# Mutating a nanobody against a DUF3892 domain-containing protein

Target, a DUF3892 domain-containing protein from Micrococcales: MADAEIKNVRKNREGDITHVGVTGRWVWTVAQVVSSVEAGSNTFYVMCPRRANVIVAKTARGYKFLKTTADTTTKNNLDSLPPL

Starting nanobody, numbered sequentially: EVQLLESGGGEVQPGGSLRLSCAASGFTFSDYVMSWYRQAPGKQREWVSTIFEDGDAIYAESVKGRFTISRDNAKNTLYLQMSSLRAEDTAVYYCATSAPPPSPSSPDGAGYWGQGTLVTVKP

Backbone model:
């Protein structure tokens, strides 16, 4: 299981995160991250400023998305990352 | 099996132009982020540009305004249009798919690489 920092995100017009990674190093879609986390192949984290683990969550309609263990109802730590 | 085959490299004068192509097969090309990297003799492999599935692109500062990445999803082909070429652009250029995050077995994060195509810009 490889542990990787996410430093950058890409968002669609609606502000939803569609890609994560490190500019110039690696870029994955959210679907790739979800698959890897659920299979137990990778763990991911952000520094904001301390380590916060990335987890898979679901919307009320069942769509999967990424959040961090340090997120609150009003704060999404992935959203605050610089763009890819 | 995934295959990436770069072409279009060659020798060019400073200020000249070249267009690189990368023929892709063995995966659903339109679903993947694609990138160009380059490696000059004796140097580490350097990221050049990335194009997202929808055609949006990002560039290394060293090539912004001179290089254009593009893709043709119907032809499973990635392109790099290079212009205003300089001696420091001399390198082997590699096409790459999106990759797993860096790990001991994949330190640069790229999943699959082509064989490369040589671009030489004469001094």
């Amino acid at each position: 299981m490889a542990d990787a920092e996410i430093k950058n995100v890409r968002k669609n017009r609606e502000g939803d995160i569609t890609h994560v990674g490190v500019t110039g190093r690696w870029v994955w879609t959210v679907a790739q991250v979800v698959s890897s986390v659920e299979a137990g192949s990778n763990t991911f984290y952000v520094m904001c400023p301390r380590r916060a683990n990335v987890i898979v969550a679901k919307t009320a309609r069942g769509y999967k998305f990424l959040k961090t263990t340090a997120d609150t109802t009003t704060k999404n730590n992935l959203d605050s990352l610089p763009p890819l | 099996e995934v295959q990436l085959l770069e072409s279009g490299g060659g020798e060019v004068q400073p200020g000249g132009s070249l267009r690189l192509s990368c023929a892709a097969s063995g995966f659903t090309f339109s679903d993947y982020v694609m990138s160009w990297y380059r490696q000059a003799p004796g140097k580490q492999r350097e990221w050049v540009s990335t194009i997202f599935e929808d055609g949006d692109a990002i560039y290394a500062e060293s090539v912004k305004g001179r290089f254009t990445i593009s893709r043709d999803n119907a032809k499973n082909t990635l392109y790099l249009q290079m212009s205003s070429l300089r001696a420091e652009d001399t390198a082997v250029y590699y096409c790459a798919t999106s990759a797993p995050p860096p790990s001991p077995s994949s330190p640069d994060g790229a999943g699959y690489w082509g064989q490369g195509t040589l671009v030489t810009v004469k001094p």

Every structure and binding effect here is computationally predicted rather than measured.

## Step 1

Q: Are E53->H and S103->I together bad news for binding?

A: Yes, predicted binding suffers badly. Binder E53, in CDR2, hydrogen-bonds to target H19, while S103, in CDR3, only grazes target A2. The variant cannot be placed reliably, so its contacts are unknown. As after any loss, the parent sequence (the best design so far) stays unchanged.

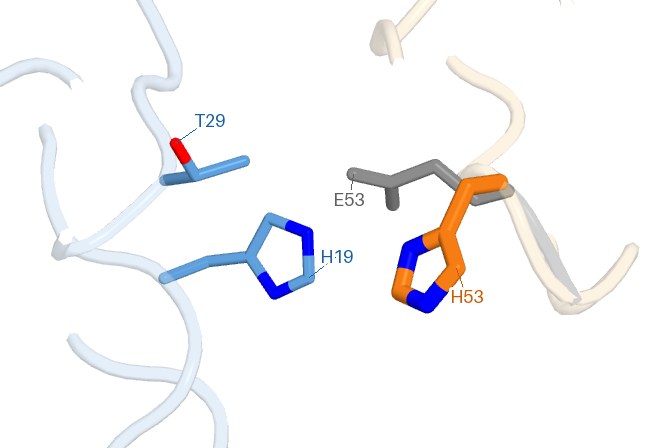
E53->H beside target H19 and T29, with the old side chain gray, the new one orange and target residues blue. Each close-up shows one of several predicted models, with close polar atoms joined by dashes; the text counts only contacts that most of the models share.

## Step 2

Q: Following E53->H, P101->I and G109->W, how does the binder compare with the parent sequence?

A: It is predicted to bind far worse. Besides replacing E53, this changes CDR3, where P101 rests against target A4, W26, W28 and F44, and G109 skims target R25 and W26. No dependable pose emerges, and no single mutation can be blamed.

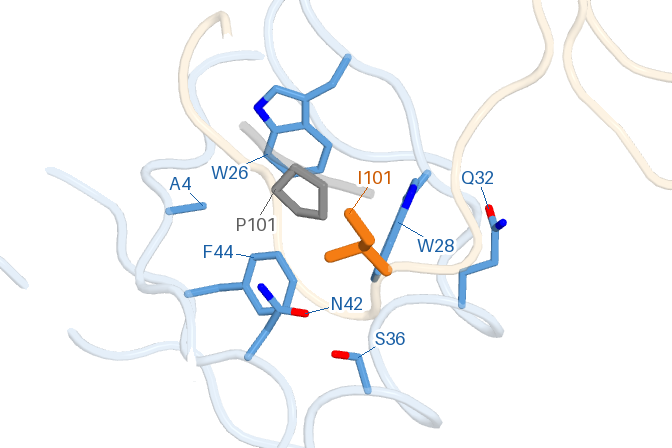
P101->I laid onto the parent's pose, near target A4, W26, W28 and F44.

## Step 3

Q: Is the F52->Y, D54->F, P100->A variant a poorer binder than the parent sequence?

A: Yes, it is modelled as poorer. In the parent, F52 lies against target R10, H19 and L84, D54 forms a salt bridge with R10, and P100 touches target W28. Phenylalanine cannot replace the negative charge, a possible factor, though the new pose is uncertain.

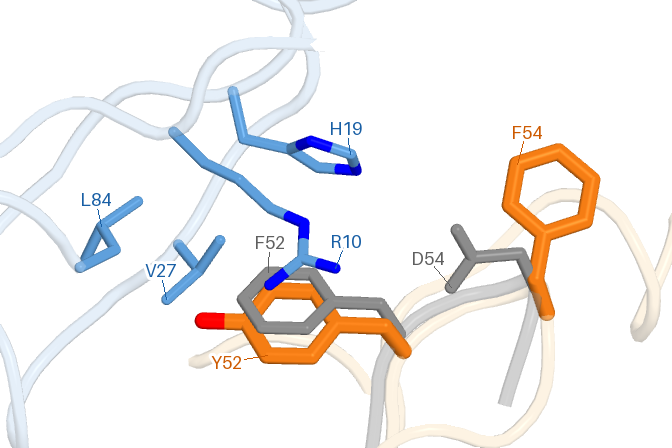
F52->Y and D54->F near target R10, H19, V27 and L84.

## Step 4

Q: Would you expect D54->Y with S98->Y to destabilise the complex?

A: Yes, strong destabilisation is predicted, with no reliable pose. Tyrosine cannot keep D54's salt bridge to target R10. A second tyrosine may also crowd CDR3, where the small S98 just brushes target V27 and Q32.

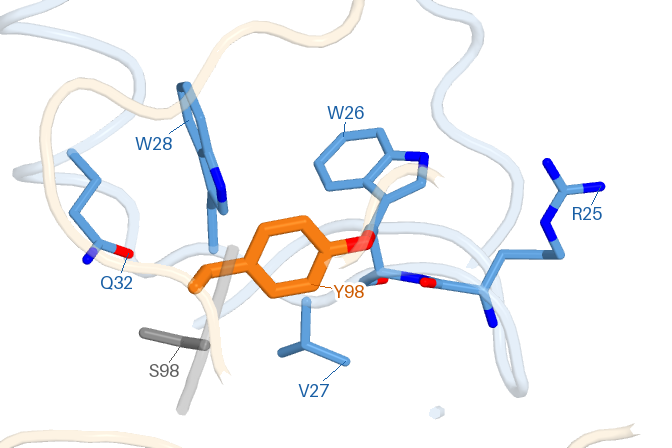
S98->Y near target W26, V27, W28 and Q32.

## Step 5

Q: How does E53->L with P101->L fare against the target?

A: Far worse than the parent sequence, by prediction. Leucine cannot make E53's hydrogen bond to target H19, and it lacks the rigid ring that P101 sets against the target's aromatic residues. Either could matter, as the variant's placement is unresolved.

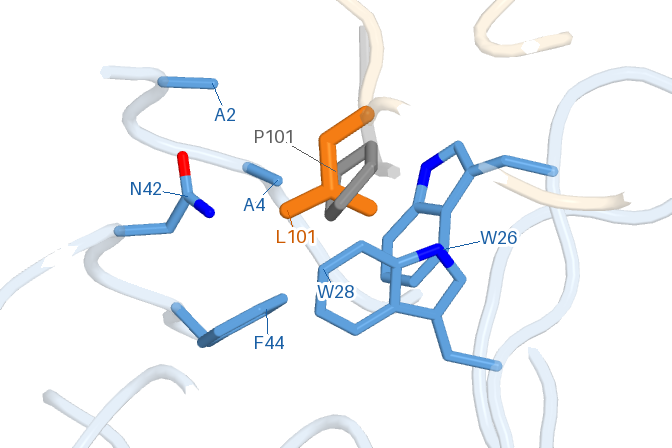
P101->L near target A4, W26, W28 and F44.

## Step 6

Q: Do F52->L, E53->D and D56->K make this binder stickier?

A: No, it is predicted to be less sticky. CDR2 loses an aromatic ring, shortens the acid reaching target H19, and reverses the charge of D56, which forms a second salt bridge with target R10. Repulsion is plausible, but no trustworthy pose confirms it.

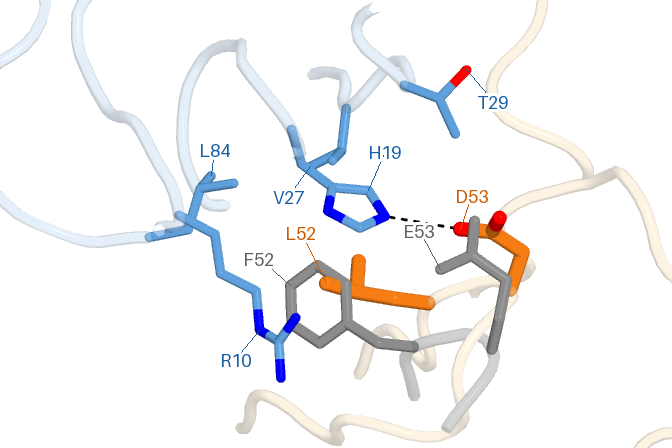
F52->L and E53->D near target R10, H19 and L84.

## Step 7

Q: Plainly, is V33->Q bad news for binding?

A: Yes, predicted binding suffers. Binder V33, in CDR1, makes a hydrophobic contact with target V27. The longer, polar glutamine probably suits that spot less well, although its position is uncertain.

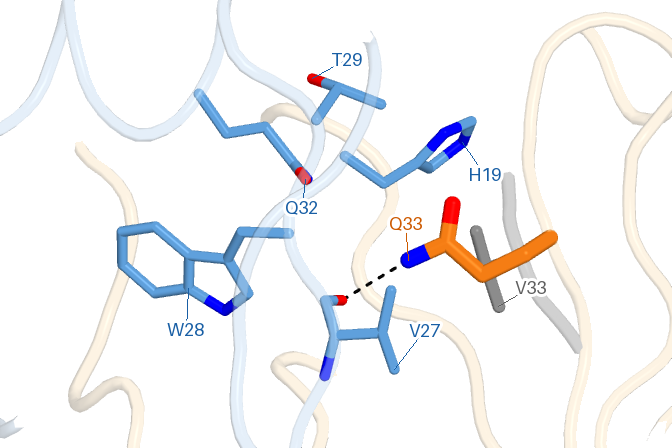
V33->Q near target H19, V27 and T29.

## Step 8

Q: Following D54->Q, how does binding compare with that of the parent sequence?

A: Computed binding is far worse, and no convincing pose remains. Glutamine can hydrogen-bond but has no charge to pair with target R10. This lone mutation suggests that D54's salt bridge is important, consistent with steps 3 and 4.

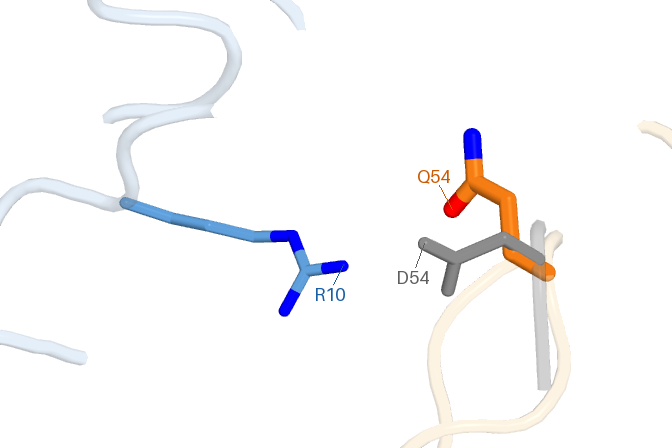
D54->Q beside target R10.

## Step 9

Q: Is the E53->H, D56->Y variant a poorer binder?

A: Yes, it is predicted to be much poorer. The acids serving target H19 and R10 are replaced together, and the variant cannot be placed with confidence. Their separate contributions remain unclear.

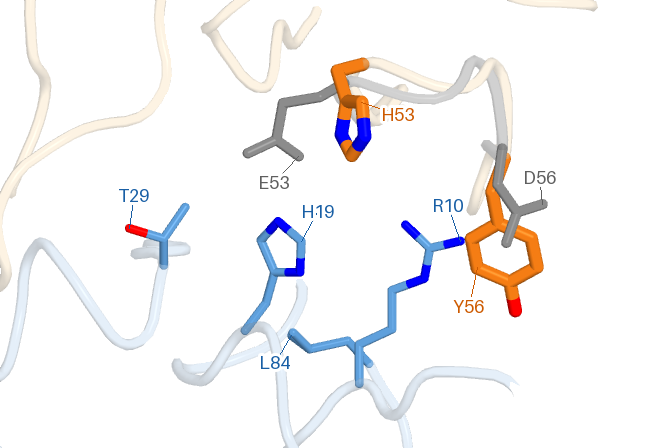
D56->Y and E53->H near target R10, H19, T29 and L84.

## Step 10

Q: Would you expect Y32->N, A99->L and G111->A to destabilise the complex?

A: No, the complex is predicted to be stabilised, and all three enter the parent sequence. Binder position 32, in CDR1, grazes target Q32 before and after. In CDR3, A99's backbone hydrogen bond to target W28 gives way to a faint touch of L99 on target Q32, while position 111 still has no steady contact. These contacts do not explain the gain.

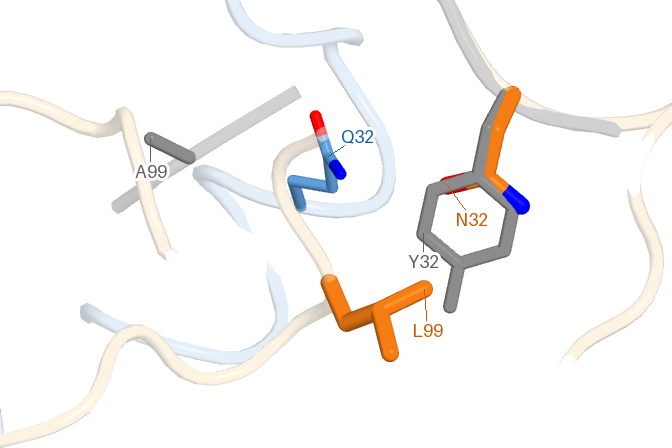
A99->L and Y32->N near target Q32, with the old binder laid onto the new pose.

## Step 11

Q: Briefly, how does F29->I fare compared with the parent sequence?

A: It is predicted to fare worse and is dropped. Neither side chain at this CDR1 position touches the target steadily, so any effect is presumably indirect, perhaps through loop shape.

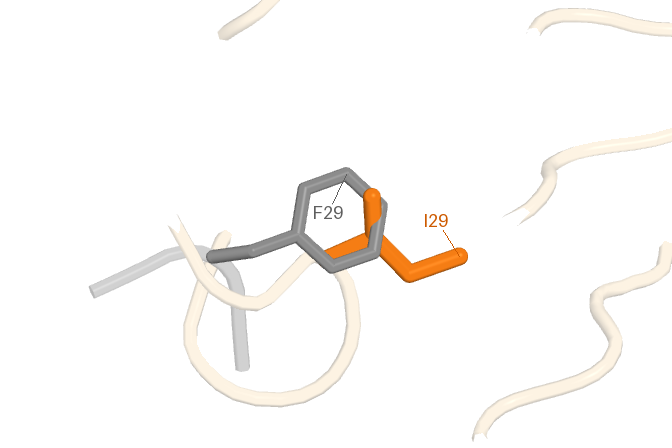
F29->I, with no target residue close enough to draw.

## Step 12

Q: Does F52->Y make this binder stickier?

A: No, it is modelled as less sticky. Both rings lie against target R10 and H19, so the contacts offer no clear reason. The added hydroxyl may be awkward to accommodate there.

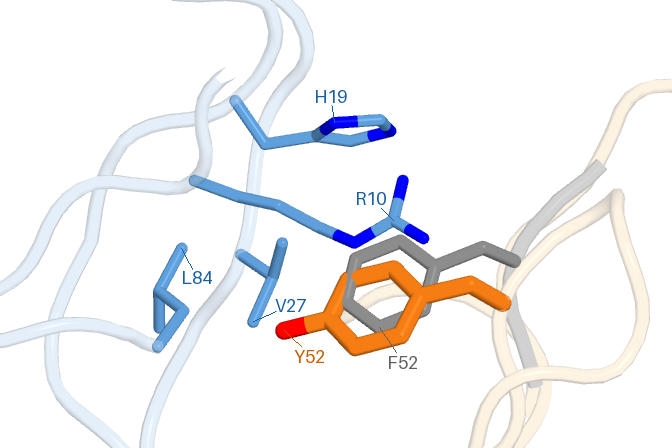
F52->Y near target R10, H19, V27 and L84.

## Step 13

Q: Is F52->H bad news for binding?

A: Yes, predicted binding suffers severely. F52's fit against target R10 and H19 gives way to an uncertain pose. Histidine is smaller and more polar, so together with step 12 this suggests a preference for a nonpolar ring.

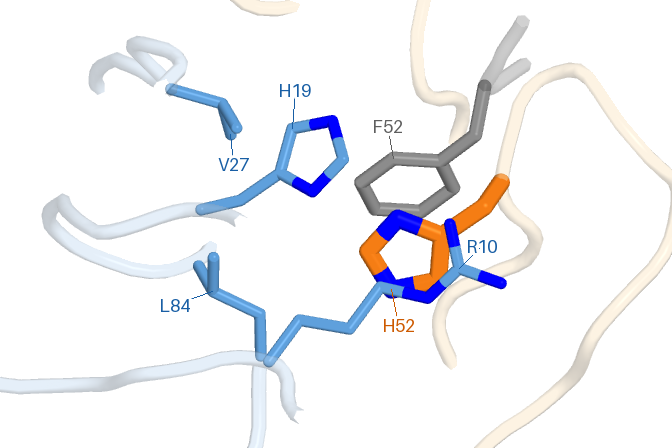
F52->H near target R10, H19, V27 and L84.

## Step 14

Q: Following E53->L, how does the binder compare with the parent sequence?

A: It is predicted to bind far worse, with no reliable placement. Leucine's side chain cannot hydrogen-bond to target H19, which probably explains the loss. Every earlier variant replacing E53 also loses, but here the position is tested alone.

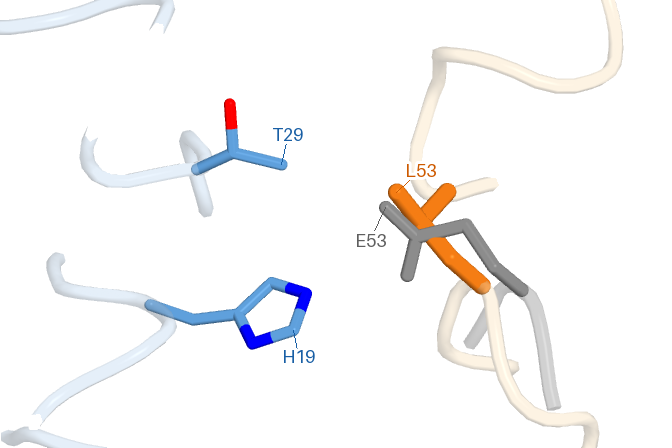
E53->L beside target H19 and T29.

## Step 15

Q: Is the F29->I, A110->P variant a poorer binder than the parent sequence?

A: No, it is predicted to be a better one, and both mutations are kept. Neither position contacts the target steadily, before or after, but the pose shifts. In CDR3, S105 gains a backbone hydrogen bond to target N42, and P107 settles against target W26 and W28. Since F29->I alone loses in step 11, the proline appears responsible, perhaps by restricting CDR3 to a favorable shape.

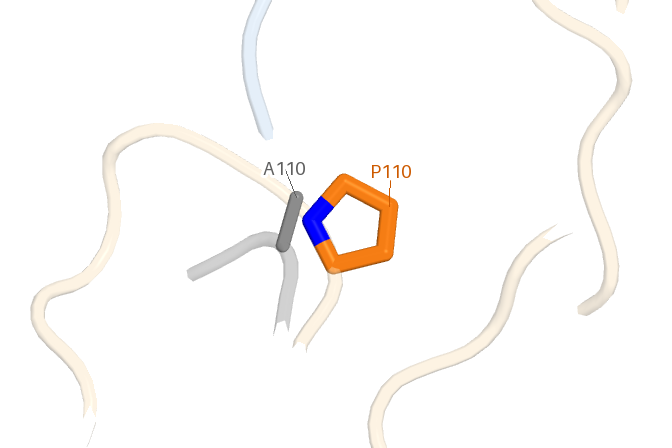
A110->P, with no target residue close enough to draw.

## Step 16

Q: Would you expect S98->T to destabilise the complex?

A: No, the modelled complex is stabilised, and T98 joins the parent sequence. Serine only brushes target Q32, whereas threonine rests against target W28. Its extra methyl group probably adds useful contact with the indole ring at little cost in bulk.

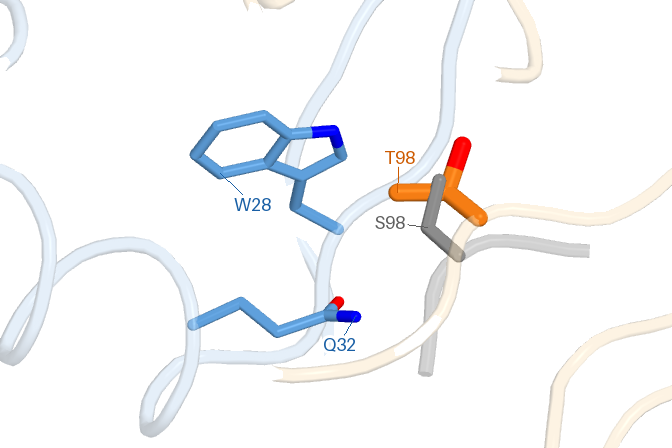
S98->T beside target W28 and Q32.

## Step 17

Q: In short, how does P110->D fare against the target?

A: Far worse than the parent sequence, by prediction. P110 only skims target R25, and aspartate makes no steady contact. The pose shifts: binder P101 gains contact with target W28, but framework Y37 loses its hydrogen bond to target R25's backbone. Binder P107 also loses contact with target A4 and its backbone hydrogen bond to target W26. This supports a loop-shaping role for P110.

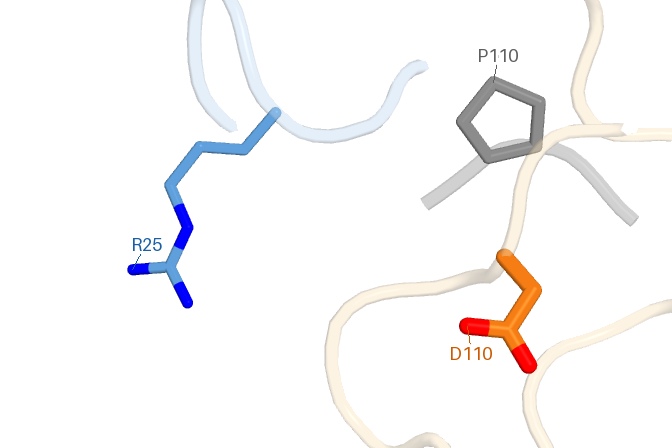
P110->D beside target R25.

## Step 18

Q: Do D56->M, S105->D and S106->R make this binder stickier?

A: No, it is predicted to be much less sticky. M56 touches target R10 without the salt bridge. D105 loses the backbone hydrogen bond to target N42 and merely grazes target M1, while R106 gives up light contacts with target A2, W28 and N42. The pose shifts, costing the same Y37 and P107 contacts as in step 17. No one mutation can be singled out.

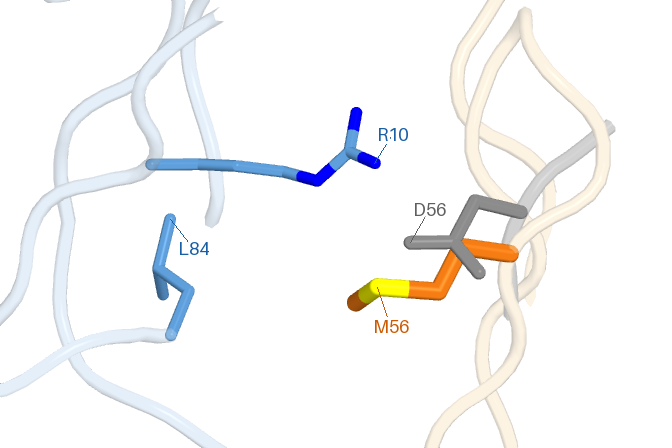
D56->M beside target R10 and L84.

## Step 19

Q: Frankly, are P107->W and P110->I bad news for binding?

A: Yes, computed binding suffers greatly. P107 nestles among target A2, A4, W26, W28, N42 and F44, with a backbone hydrogen bond to W26. Tryptophan retains only the two alanine contacts, while I110 skims target R25 as proline does. Excess bulk at 107, lost rigidity at 110, or both may be responsible.

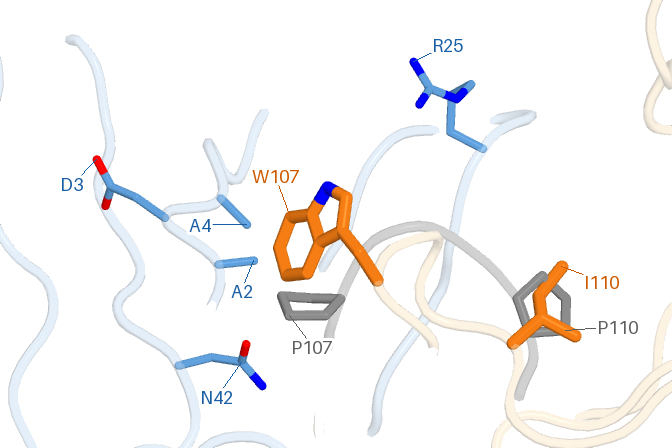
P107->W and P110->I near target A2, A4, R25 and N42, with the old binder laid onto the new pose.

## What this target wants

The best design, from step 16, carries F29->I, Y32->N, S98->T, A99->L, A110->P and G111->A. It has a confidently modelled interface and is predicted to bind far better than the start.

Final sequence: EVQLLESGGGEVQPGGSLRLSCAASGFTISDNVMSWYRQAPGKQREWVSTIFEDGDAIYAESVKGRFTISRDNAKNTLYLQMSSLRAEDTAVYYCATTLPPPSPSSPDGPAYWGQGTLVTVKP

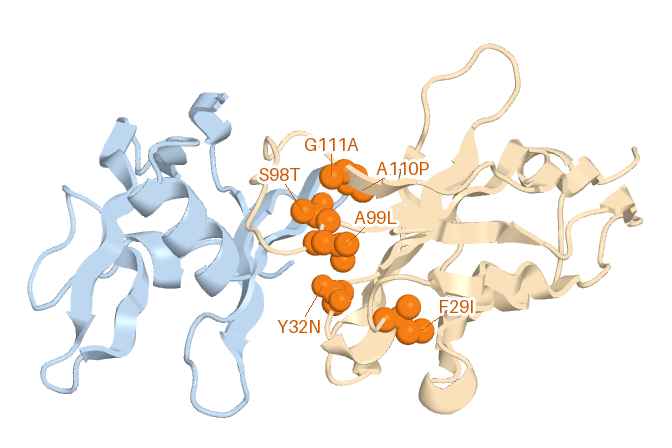
The final complex, with the target pale blue, the binder pale orange and side chains that differ from the start as orange spheres.

The predictions favor an acidic CDR2, with D54 and D56 pairing with target R10, E53 hydrogen-bonding to target H19, and the nonpolar ring of F52 lying against both. They also favor the small hydrophobic V33 against target V27. The framework adds contacts untested by mutation: Y37 with target R25's backbone, and W47 with target T23 and G24. CDR2's I58, on target L84, is likewise untested.

In CDR3, they favor compact residues: T98 against target W28, P107 in the patch around target W26, W28 and F44, and S105 making a backbone hydrogen bond to target N42. Proline at 110 appears to support this arrangement despite hardly touching the target.

The predictions argue against removing the CDR2 acids, adding polarity at binder positions 33 or 52, and replacing P110. Bulky aromatics at 98 or 107 also look unfavorable, though that evidence comes only from combined mutations.